Biochemist: Our target is an OmpA-like domain-containing protein from Flavobacteriaceae, possibly just one domain of it, and the binder is an antibody Fv.

Target sequence: MIQVTQGDDLAKVFKIENIYFDFDKSNIRYDASVQLAKILEVMQEYPKMKIDVRSHTDSRGSDSYNMALSDRRVKSTIKWLIANGVSADRLTGRGYGESQLTNHCSNGVDCSKEEHQANRRSEFIIVSME

Starting design: VH: QVQLVESGGGLVKPGGSLRLSCVSSGFKEPVPRMSWVRQAPGGGLEWVANIYRVAGFKYYVDSVKGRFTSSRDNTKNSLFLQLNSLRAEDTGIYYCTRVYLTYDNWGQGTLVTVSS VL: DVVLTQSPLSLPVILGQPASISCRSSQSLLDGFQKRYLNWFQQRPGQSPRRLIYKLSERDSGVPERFSGSGSGTDFTLEISRVEAEDVGIYYCMQKEGLRFTFGQGTKVEIK

The two are predicted to dock like this:
Amino acid sequence: MIQVTQGDDLAKVFKIENIYFDFDKSNIRYDASVQLAKILEVMQEYPKMKIDVRSHTDSRGSDSYNMALSDRRVKSTIKWLIANGVSADRLTGRGYGESQLTNHCSNGVDCSKEEHQANRRSEFIIVSME
Amino acid sequence: QVQLVESGGGLVKPGGSLRLSCVSSGFKEPVPRMSWVRQAPGGGLEWVANIYRVAGFKYYVDSVKGRFTSSRDNTKNSLFLQLNSLRAEDTGIYYCTRVYLTYDNWGQGTLVTVSS
Amino acid sequence: DVVLTQSPLSLPVILGQPASISCRSSQSLLDGFQKRYLNWFQQRPGQSPRRLIYKLSERDSGVPERFSGSGSGTDFTLEISRVEAEDVGIYYCMQKEGLRFTFGQGTKVEIK
């Protein structure tokens, strides 16, 4: 049985794939829409669930640039969910830029495309179930 | 109280086109998610498409991608399915449905026959 | 892709007797997302399908208590504890796999 607990990443709990953006863009691509539709369906199953949407970049680019980019990506993600029926009071979020890397690939470190890709992610953290 | 009424079915030759409509009524608020489901002559049911409320997101079964296009007009409580490049295997009764968790409301269906 | 296989495809029944329909999934629904959405639909002669059971075992509004759903893993069952004449029709299992909905082939229930 799937257990749903405050603090969990909704996407990981329900095995929803990461959403991706084109380079330097924040529009929601079709493939991201497929994954966001799964988020929408889970939030419909748990109608009192509130989530915090988080977006992360890799370390390529300045901190301030990546913070702004990730913040726009969160806003686009939240806008998409609201447009498809999630009440705004169920959604919070902000960009994190490169402040929470998952690996050693900080600025100036020579890393593979795959290692940088691991840092480009969105999270859907459960804030409350009621 | 809630009603879904499909229309636009008919007889067409292979390669032809049809436009199906579904009008909904009795909802207290705009329905966030609608689907098309078809039933083959042998009774089999197949999901065809999901149509989400706004932003134009639509999701189709692989066998109809590129041939079928769905849309909705929330101001008229209407759902549409444009069927292009029709094949014999597209023959069936086409239902529009409301999706709350699963298909909780179905229309009466409209018959599409693709035959030479 | 998940395939649902119903058995039997044709089920002659006797009024007042129990009846059982099986649905088997080609893959275990261990991620819970699809497992939680196994459903049963009833289609009476000349009518559209109607939802009977959702979320494995929850009866829809107006569905008699004689209908029950159960199962786990790959094997699922719809039971009718005492068949009535109005239960004639075709029964479909259905599951959600991501955004896709997959139906079983249907089981035709007829009175002997």
């Amino acid at each position: 049985m799937i257990q749903v607990t405050q603090g969990d990443d909704l996407a990981k709990v329900f095995k929803i794939e990461n959403i991706y953006f084109d380079f330097d863009k924040s529009n929601i691509r079709y493939d991201a829409s497929v994954q966001l539709a799964k988020i929408l369906e889970v939030m419909q199953e748990y109608p009192k669930m509130k989530i915090d949407v988080r977006s992360h970049t890799d370390s390529r680019g300045s901190d301030s640039y990546n913070m702004a980019l990730s913040d726009r990506r969160v806003k686009s993600t939240i806008k998409w969910l609201i447009a498809n029926g999630v009440s705004a009071d169920r959604l919070t979020g902000r960009g994190y830029g490169e402040s929470q890397l998952t690996n050693h690939c900080s600025n100036g470190v020579d890393c593979s495309k795959e290692e940088h890709q691991a840092n480009r992610r969105s999270e859907f953290i459960i804030v409350s179930m009621e | 109280q809630v009603q879904l009424v499909e229309s636009g079915g008919g007889l067409v030759k292979p390669g032809g086109s049809l436009r199906l409509s579904c009008v909904s009524s009795g909802f207290k608020e705009p329905v966030p998610r609608m689907s098309w489901v078809r039933q083959a002559p042998g009774g089999g049911l197949e999901w065809v498409a999901n149509i989400y409320r706004v932003a134009g997101f639509k999701y189709y079964v692989d066998s109809v991608k590129g041939r079928f296009t769905s849309s909705r007009d929330n101001t008229k409580n209407s759902l549409f399915l444009q069927l292009n490049s029709l094949r014999a295997e597209d023959t069936g009764i086409y239902y529009c449905t409301r999706v709350y968790l699963t298909y909780d409301n179905w229309g009466q269906g409209t018959l599409v026959t693709v035959s030479s | 892709d998940v395939v649902l296989t119903q058995s039997p495809l044709s089920l002659p029944v006797i009024l007042g007797q129990p009846a059982s329909i099986s649905c088997r999934s080609s893959q275990s629904l261990l991620d819970g997302f699809q497992k939680r959405y196994l459903n049963w639909f009833q289609q009476r002669p000349g009518q559209s399908p109607r939802r009977l059971i959702y979320k494995l075992s929850e009866r829809d509004s107006g569905v008699p208590e004689r209908f029950s759903g159960s199962g786990s893993g790959t094997d699922f069952t719809l039971e009718i504890s005492r068949v009535e004449a109005e239960d004639v029709g075709i029964y479909y299992c259905m599951q959600k796999e991501g955004l896709r909905f997959t139906f079983g082939q249907g089981t035709k229930v007829e009175i002997k």

How does the antibody sit?

Structural biologist: All the structures and binding effects we discuss are inferred by computation, not measured. Numbering runs sequentially along each chain.

The antibody covers a mostly helical surface. In CDR-H2, VH Y52 and F57 lie around target A37, joined by VL L99 from CDR-L3. Target E41 forms salt bridges with VH R33 and VL K96. Farther along, VH L101 meets target E45, and VL F33 rests against target F14 and V42.

Biochemist: That is our parent sequence. What do VH R53Q and F57M do in round one?

Structural biologist: They make a far poorer predicted binder. Within CDR-H2, R53 only grazes target A83, N84 and G85, while F57 nestles among target Y30, S33, V34, A37 and W80. Trading that ring for flexible methionine may loosen the fit, but the variant has no reliable pose, and the two effects cannot be separated.

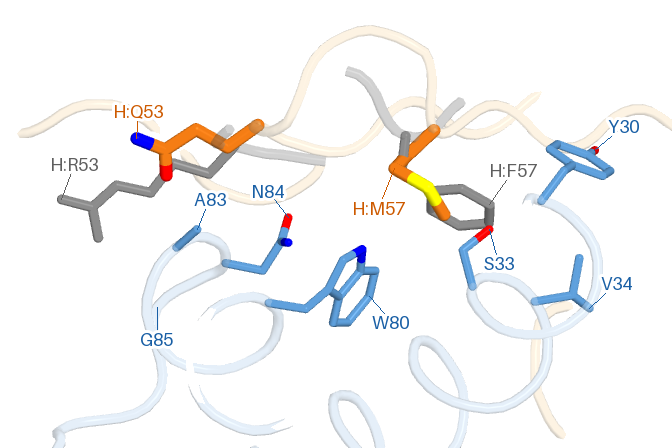
VH F57M and R53Q near target Y30, W80 and N84, with old side chains gray, new ones orange and target residues blue. Throughout, dashed lines are the polar contacts of just the one model drawn; the text follows the consensus of the predictions, so the two can differ.

Biochemist: What about VH T102F in round two?

Structural biologist: It is a better predicted binder and becomes the parent sequence. This CDR-H3 position goes from small and polar to large and aromatic, yet neither residue touches the target consistently, so the contacts do not explain the gain.

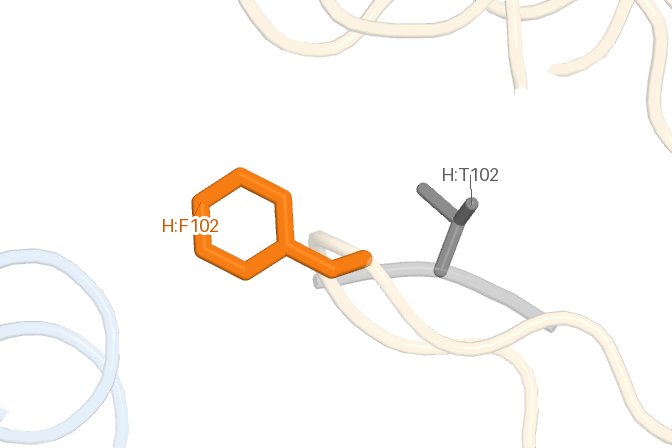
VH T102F, with the old binder laid onto the new pose and no target residue close enough to draw.

Biochemist: And VH Y52D in round three?

Structural biologist: By the model, it is much less likely to bind. The tyrosine lies against target A37 and L40 and hydrogen-bonds to E41. The variant cannot be placed with confidence, but aspartate plausibly sacrifices the packing while bringing a negative charge near that glutamate.

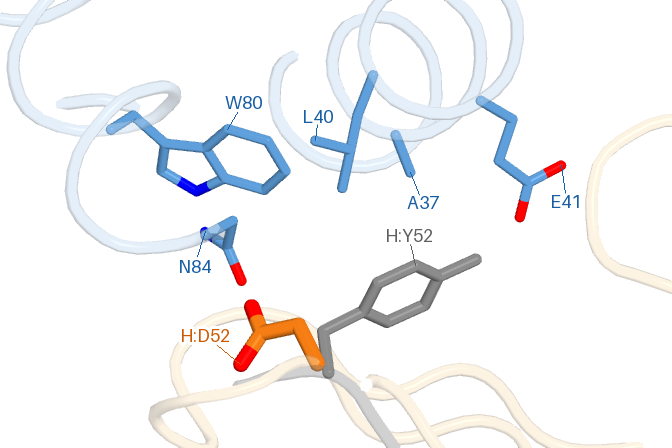
VH Y52D laid onto the earlier pose, beside target A37, L40 and E41.

Biochemist: Round four is VL L99Y. How does it fare?

Structural biologist: The result is a much poorer predicted binder. Leucine fits against V34, A37 and K38 on the target helix. Tyrosine may be too bulky for that space, although there is no trustworthy pose to confirm it.

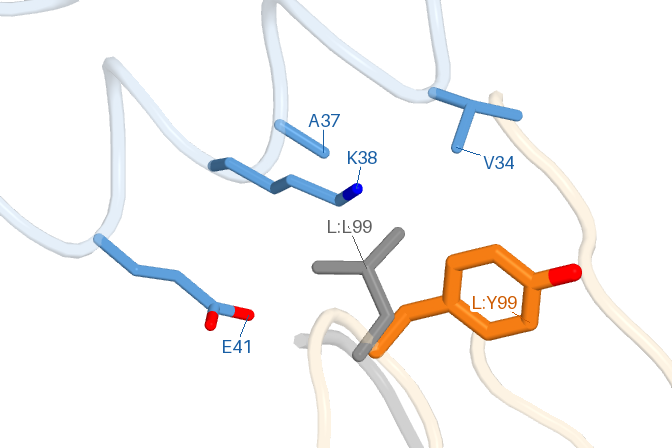
VL L99Y laid onto the earlier pose, near target V34, A37 and K38.

Biochemist: What happens with VH F57H in round five?

Structural biologist: Binding becomes far less likely in the model, with no dependable pose. Histidine keeps a ring but is smaller and more polar, which probably suits the largely nonpolar patch between target Y30 and W80 poorly. Here the loss belongs to this position alone.

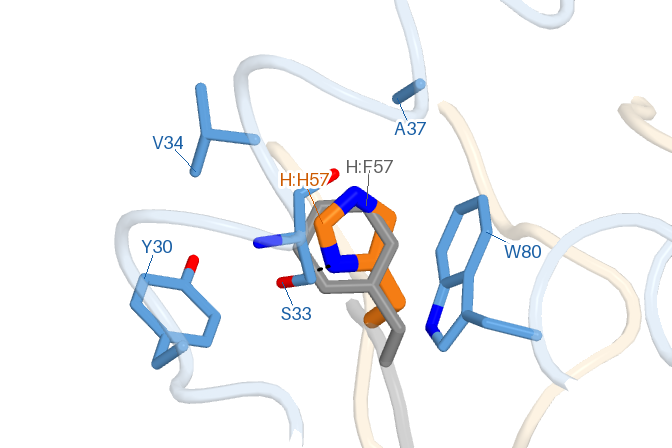
VH F57H among target Y30, V34, A37 and W80.

Biochemist: And round six, with VH R53L and V54S?

Structural biologist: That pair gives a better predicted binder, and both join VH T102F in the parent sequence. Beforehand, both residues touch target N84 and make backbone hydrogen bonds with it. Afterward, VH L53 keeps the packing, while VH S54 keeps its hydrogen bond and its contact with target A83. No contact is added, so the reason is unclear, as is each mutation's share.

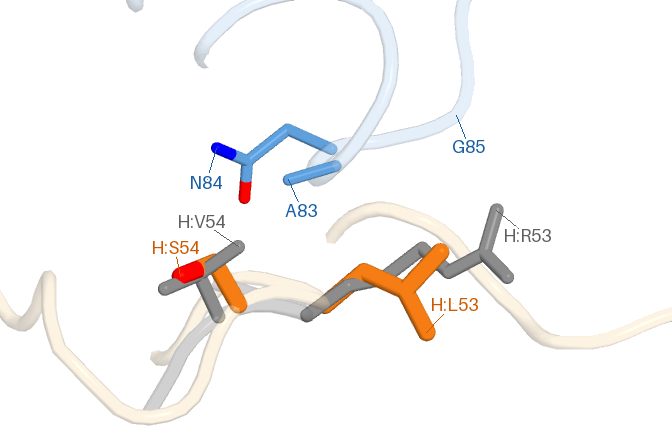
VH R53L and V54S beside target A83, N84 and G85.

Biochemist: What do VH L53E and F57W do in round seven?

Structural biologist: The model finds this variant far less likely to bind and cannot settle on a pose. A charge replaces the leucine lying against target N84, and a larger ring replaces the phenylalanine beside target W80. Tryptophan might crowd the patch, but either mutation could be responsible.

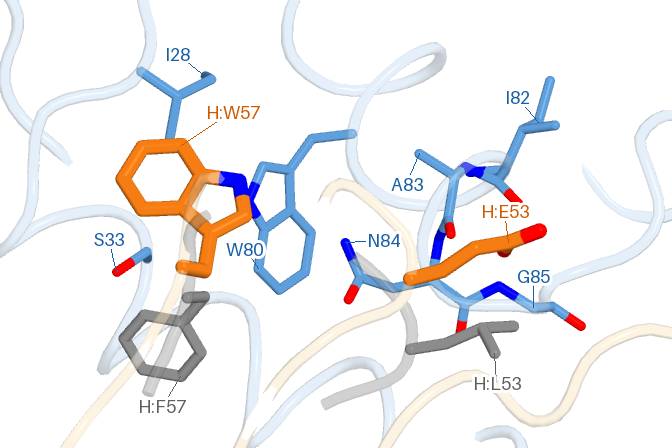
VH F57W and L53E near target S33, W80 and N84.

Biochemist: How about VH Y52L in round eight?

Structural biologist: It is a far poorer predicted binder, again without a reliable pose. Leucine is hydrophobic enough for target A37 and L40, but lacks the flat ring and a hydroxyl to offer target E41. Taken with aspartate, this suggests the site favors tyrosine's combination of shape and hydrogen bonding.

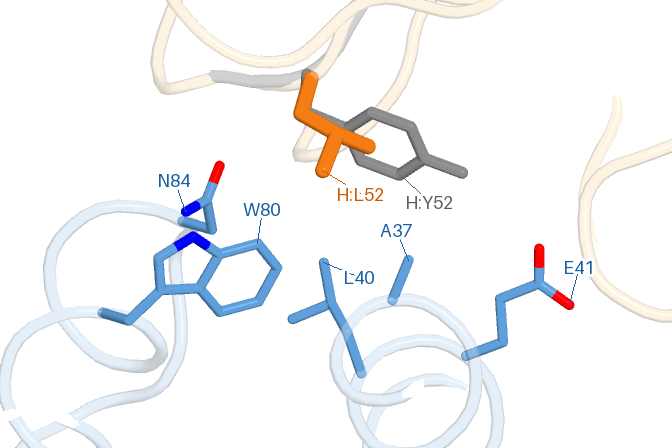
VH Y52L beside target A37, L40 and E41.

Biochemist: Round nine pairs VH K58A with VL L99Y. What follows?

Structural biologist: A design much less likely to bind, by the model. In the parent sequence, K58 of CDR-H2 makes a backbone hydrogen bond with target Y30, and VL L99 sits on the helix. The new contacts are uncertain. Since VL L99Y is already damaging alone, we learn little about the alanine.

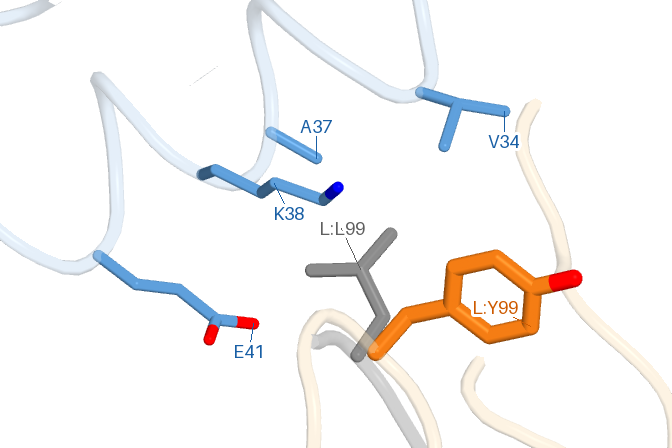
VL L99Y laid onto the earlier pose, by target V34, A37, K38 and E41.

Biochemist: And VH F57Y with VL G98Q in round ten?

Structural biologist: Together they yield a far poorer predicted binder, whose placement is unresolved. Tyrosine adds a hydroxyl to the ring lodged between target Y30 and W80. Glutamine adds a side chain in CDR-L3, where glycine just brushes target K38 and E41. Either addition might lack room.

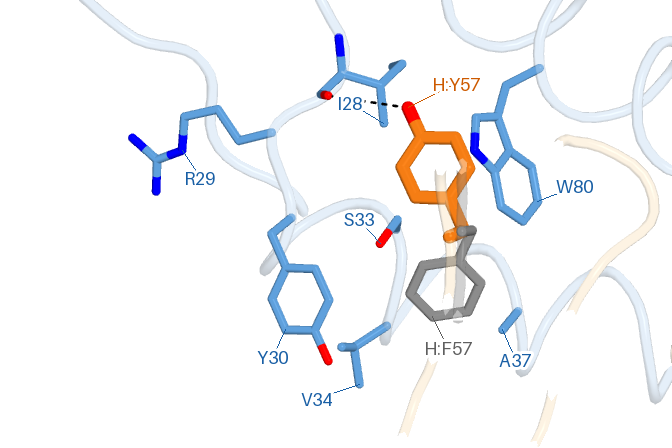
VH F57Y among target Y30, S33, V34 and W80.

Biochemist: What about round eleven, VL G32S and L99I?

Structural biologist: Binding is much less likely, according to the model. In CDR-L1, serine skims target I2 just as glycine does. Isoleucine, however, loses leucine's close fit with target V34, A37 and K38, and only grazes A37 and E41. Branching nearer the backbone may be a poor match for this surface, though that mutation is not tested alone.

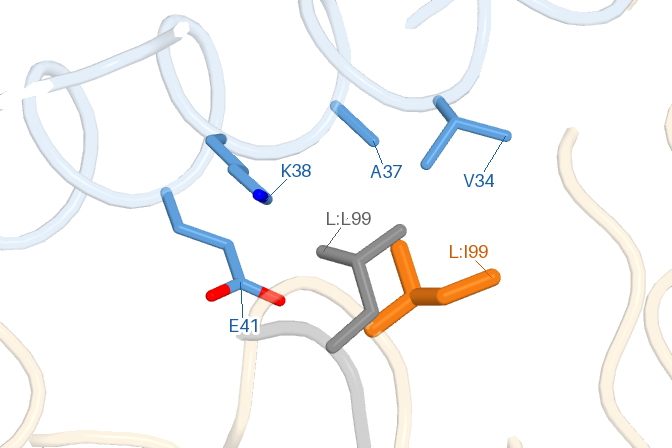
VL L99I near target V34, A37, K38 and E41.

Biochemist: Round twelve brings VH F57V and VL K35L. How do they do?

Structural biologist: They produce a much poorer predicted binder. Valine still reaches target S33 and W80, but not Y30, V34 or A37. The CDR-L1 leucine meets target F14, V42 and E45, where lysine has no lasting contact. The pose also shifts: VH S54 leaves target A83, VH Y59 leaves target V34, and VL Y37 loses its hydrogen bond to target E45. Perhaps the missing ring helps hold the antibody in register.

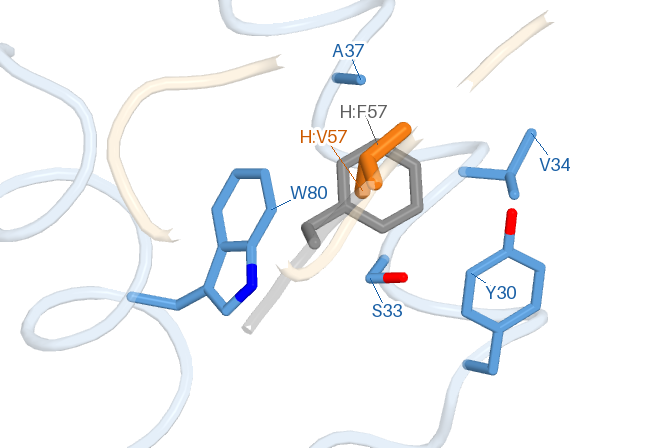
VH F57V with target Y30, S33, V34, A37 and W80.

Biochemist: What does VH Y100F do in round thirteen?

Structural biologist: Predicted binding is about unchanged, so the parent sequence stays. This CDR-H3 tyrosine rests on target E41, whereas phenylalanine rests on target Q44. Elsewhere, VH L53 gains a backbone hydrogen bond to target N84. The hydroxyl appears dispensable.

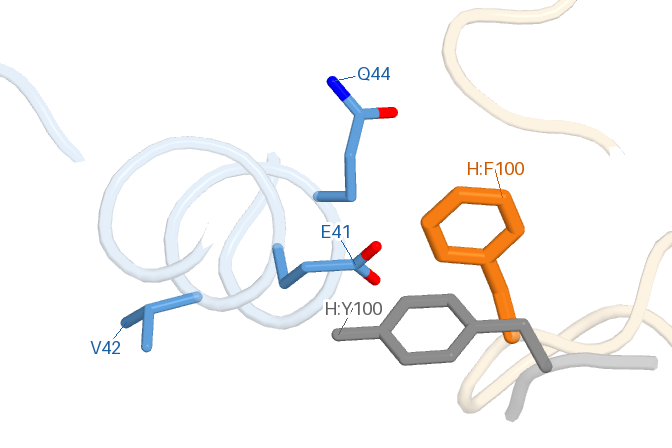
VH Y100F near target E41, V42 and Q44.

Biochemist: And VH Y100N with VL K35L in round fourteen?

Structural biologist: This variant is more likely to bind, by the model, and both mutations enter the parent sequence. Asparagine gives up tyrosine's contact with target E41 and makes no steady replacement. Leucine, unlike the lysine, settles against target V42, and VH F102 now reaches target E45. The new packing may outweigh what is lost, but neither mutation can take sole credit.

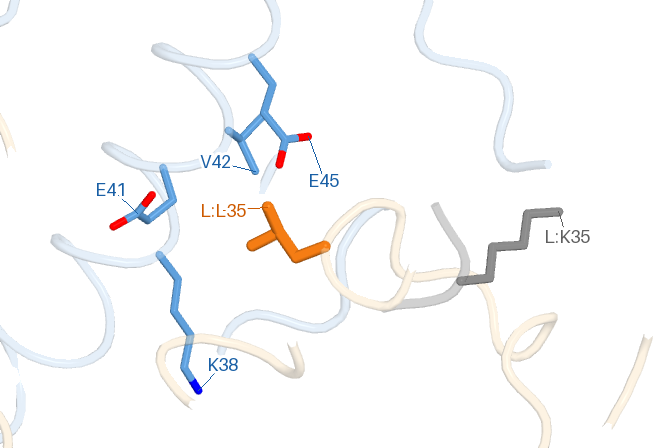
VL K35L near target V42 and E45, with the old binder laid onto the new pose.

Biochemist: How do VL G32S and Q34I fare in round fifteen?

Structural biologist: The design is an about equally good predicted binder, and neither is kept. Serine loses glycine's faint contacts with target I2, V13 and F14. Glutamine lies against target F14 and hydrogen-bonds to Y46, while isoleucine merely brushes F14. These CDR-L1 contacts seem to matter little.

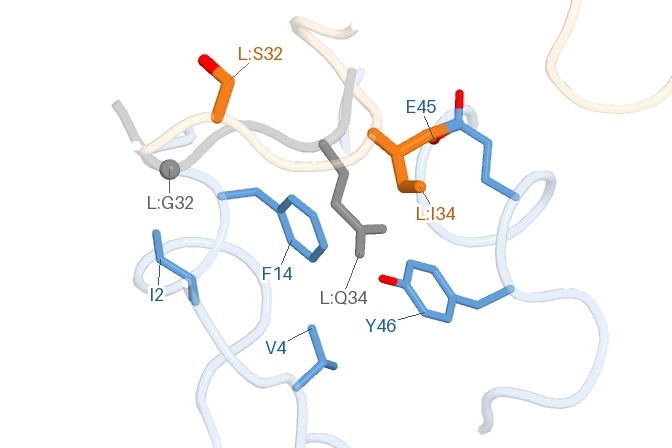
VL Q34I and G32S near target I2, F14 and Y46.

Biochemist: What about VL F33N and K96R in round sixteen?

Structural biologist: They leave a far poorer predicted binder. The CDR-L1 phenylalanine covers target F14 and K15, whereas asparagine hardly reaches F14. In CDR-L3, arginine preserves lysine's packing and salt bridge with target E41 and adds a bridge to E45. Lost aromatic packing is a plausible cause, but arginine could contribute despite its extra contact.

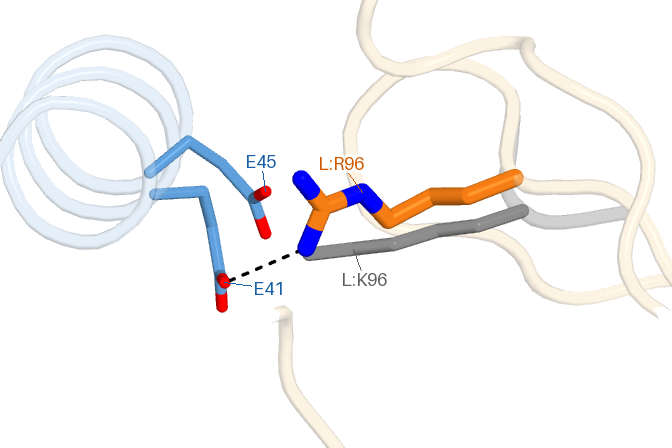
VL K96R beside target E41 and E45.

Biochemist: Which design comes out best overall?

Structural biologist: The one from round fourteen, carrying VH R53L, V54S, Y100N and T102F with VL K35L. It is a far better predicted binder than the starting design, and its interface is modelled with confidence.

Final design: VH: QVQLVESGGGLVKPGGSLRLSCVSSGFKEPVPRMSWVRQAPGGGLEWVANIYLSAGFKYYVDSVKGRFTSSRDNTKNSLFLQLNSLRAEDTGIYYCTRVNLFYDNWGQGTLVTVSS VL: DVVLTQSPLSLPVILGQPASISCRSSQSLLDGFQLRYLNWFQQRPGQSPRRLIYKLSERDSGVPERFSGSGSGTDFTLEISRVEAEDVGIYYCMQKEGLRFTFGQGTKVEIK

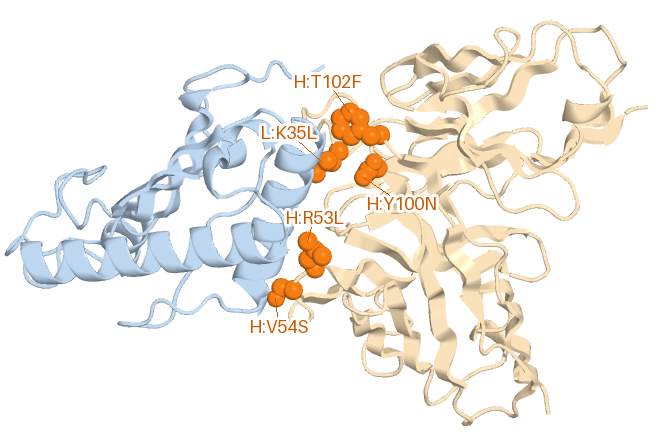
The whole final complex, with the target pale blue, the binder pale orange and side chains that differ from the start as orange spheres.

Biochemist: So what does this target want from a binder?

Structural biologist: The predictions favor a closely fitted core around target A37: phenylalanine at VH 57 for the target's Y30 and W80 patch, tyrosine at VH 52 to pack and hydrogen-bond to target E41, and leucine at VL 99 against the helix. The best design also keeps positive VH R33 and VL K96 beside target E41, and aromatic VL F33 on target F14, though none of those three is tested alone.

The predicted gains come around that core: phenylalanine at VH 102, leucine and serine together at VH 53 and 54, and leucine at VL 35 paired with asparagine at VH 100. The predictions argue against changing the size, shape or polarity of VH Y52, VH F57 or VL L99. Every variant that alters one, even conservatively, is much less likely to bind by the model.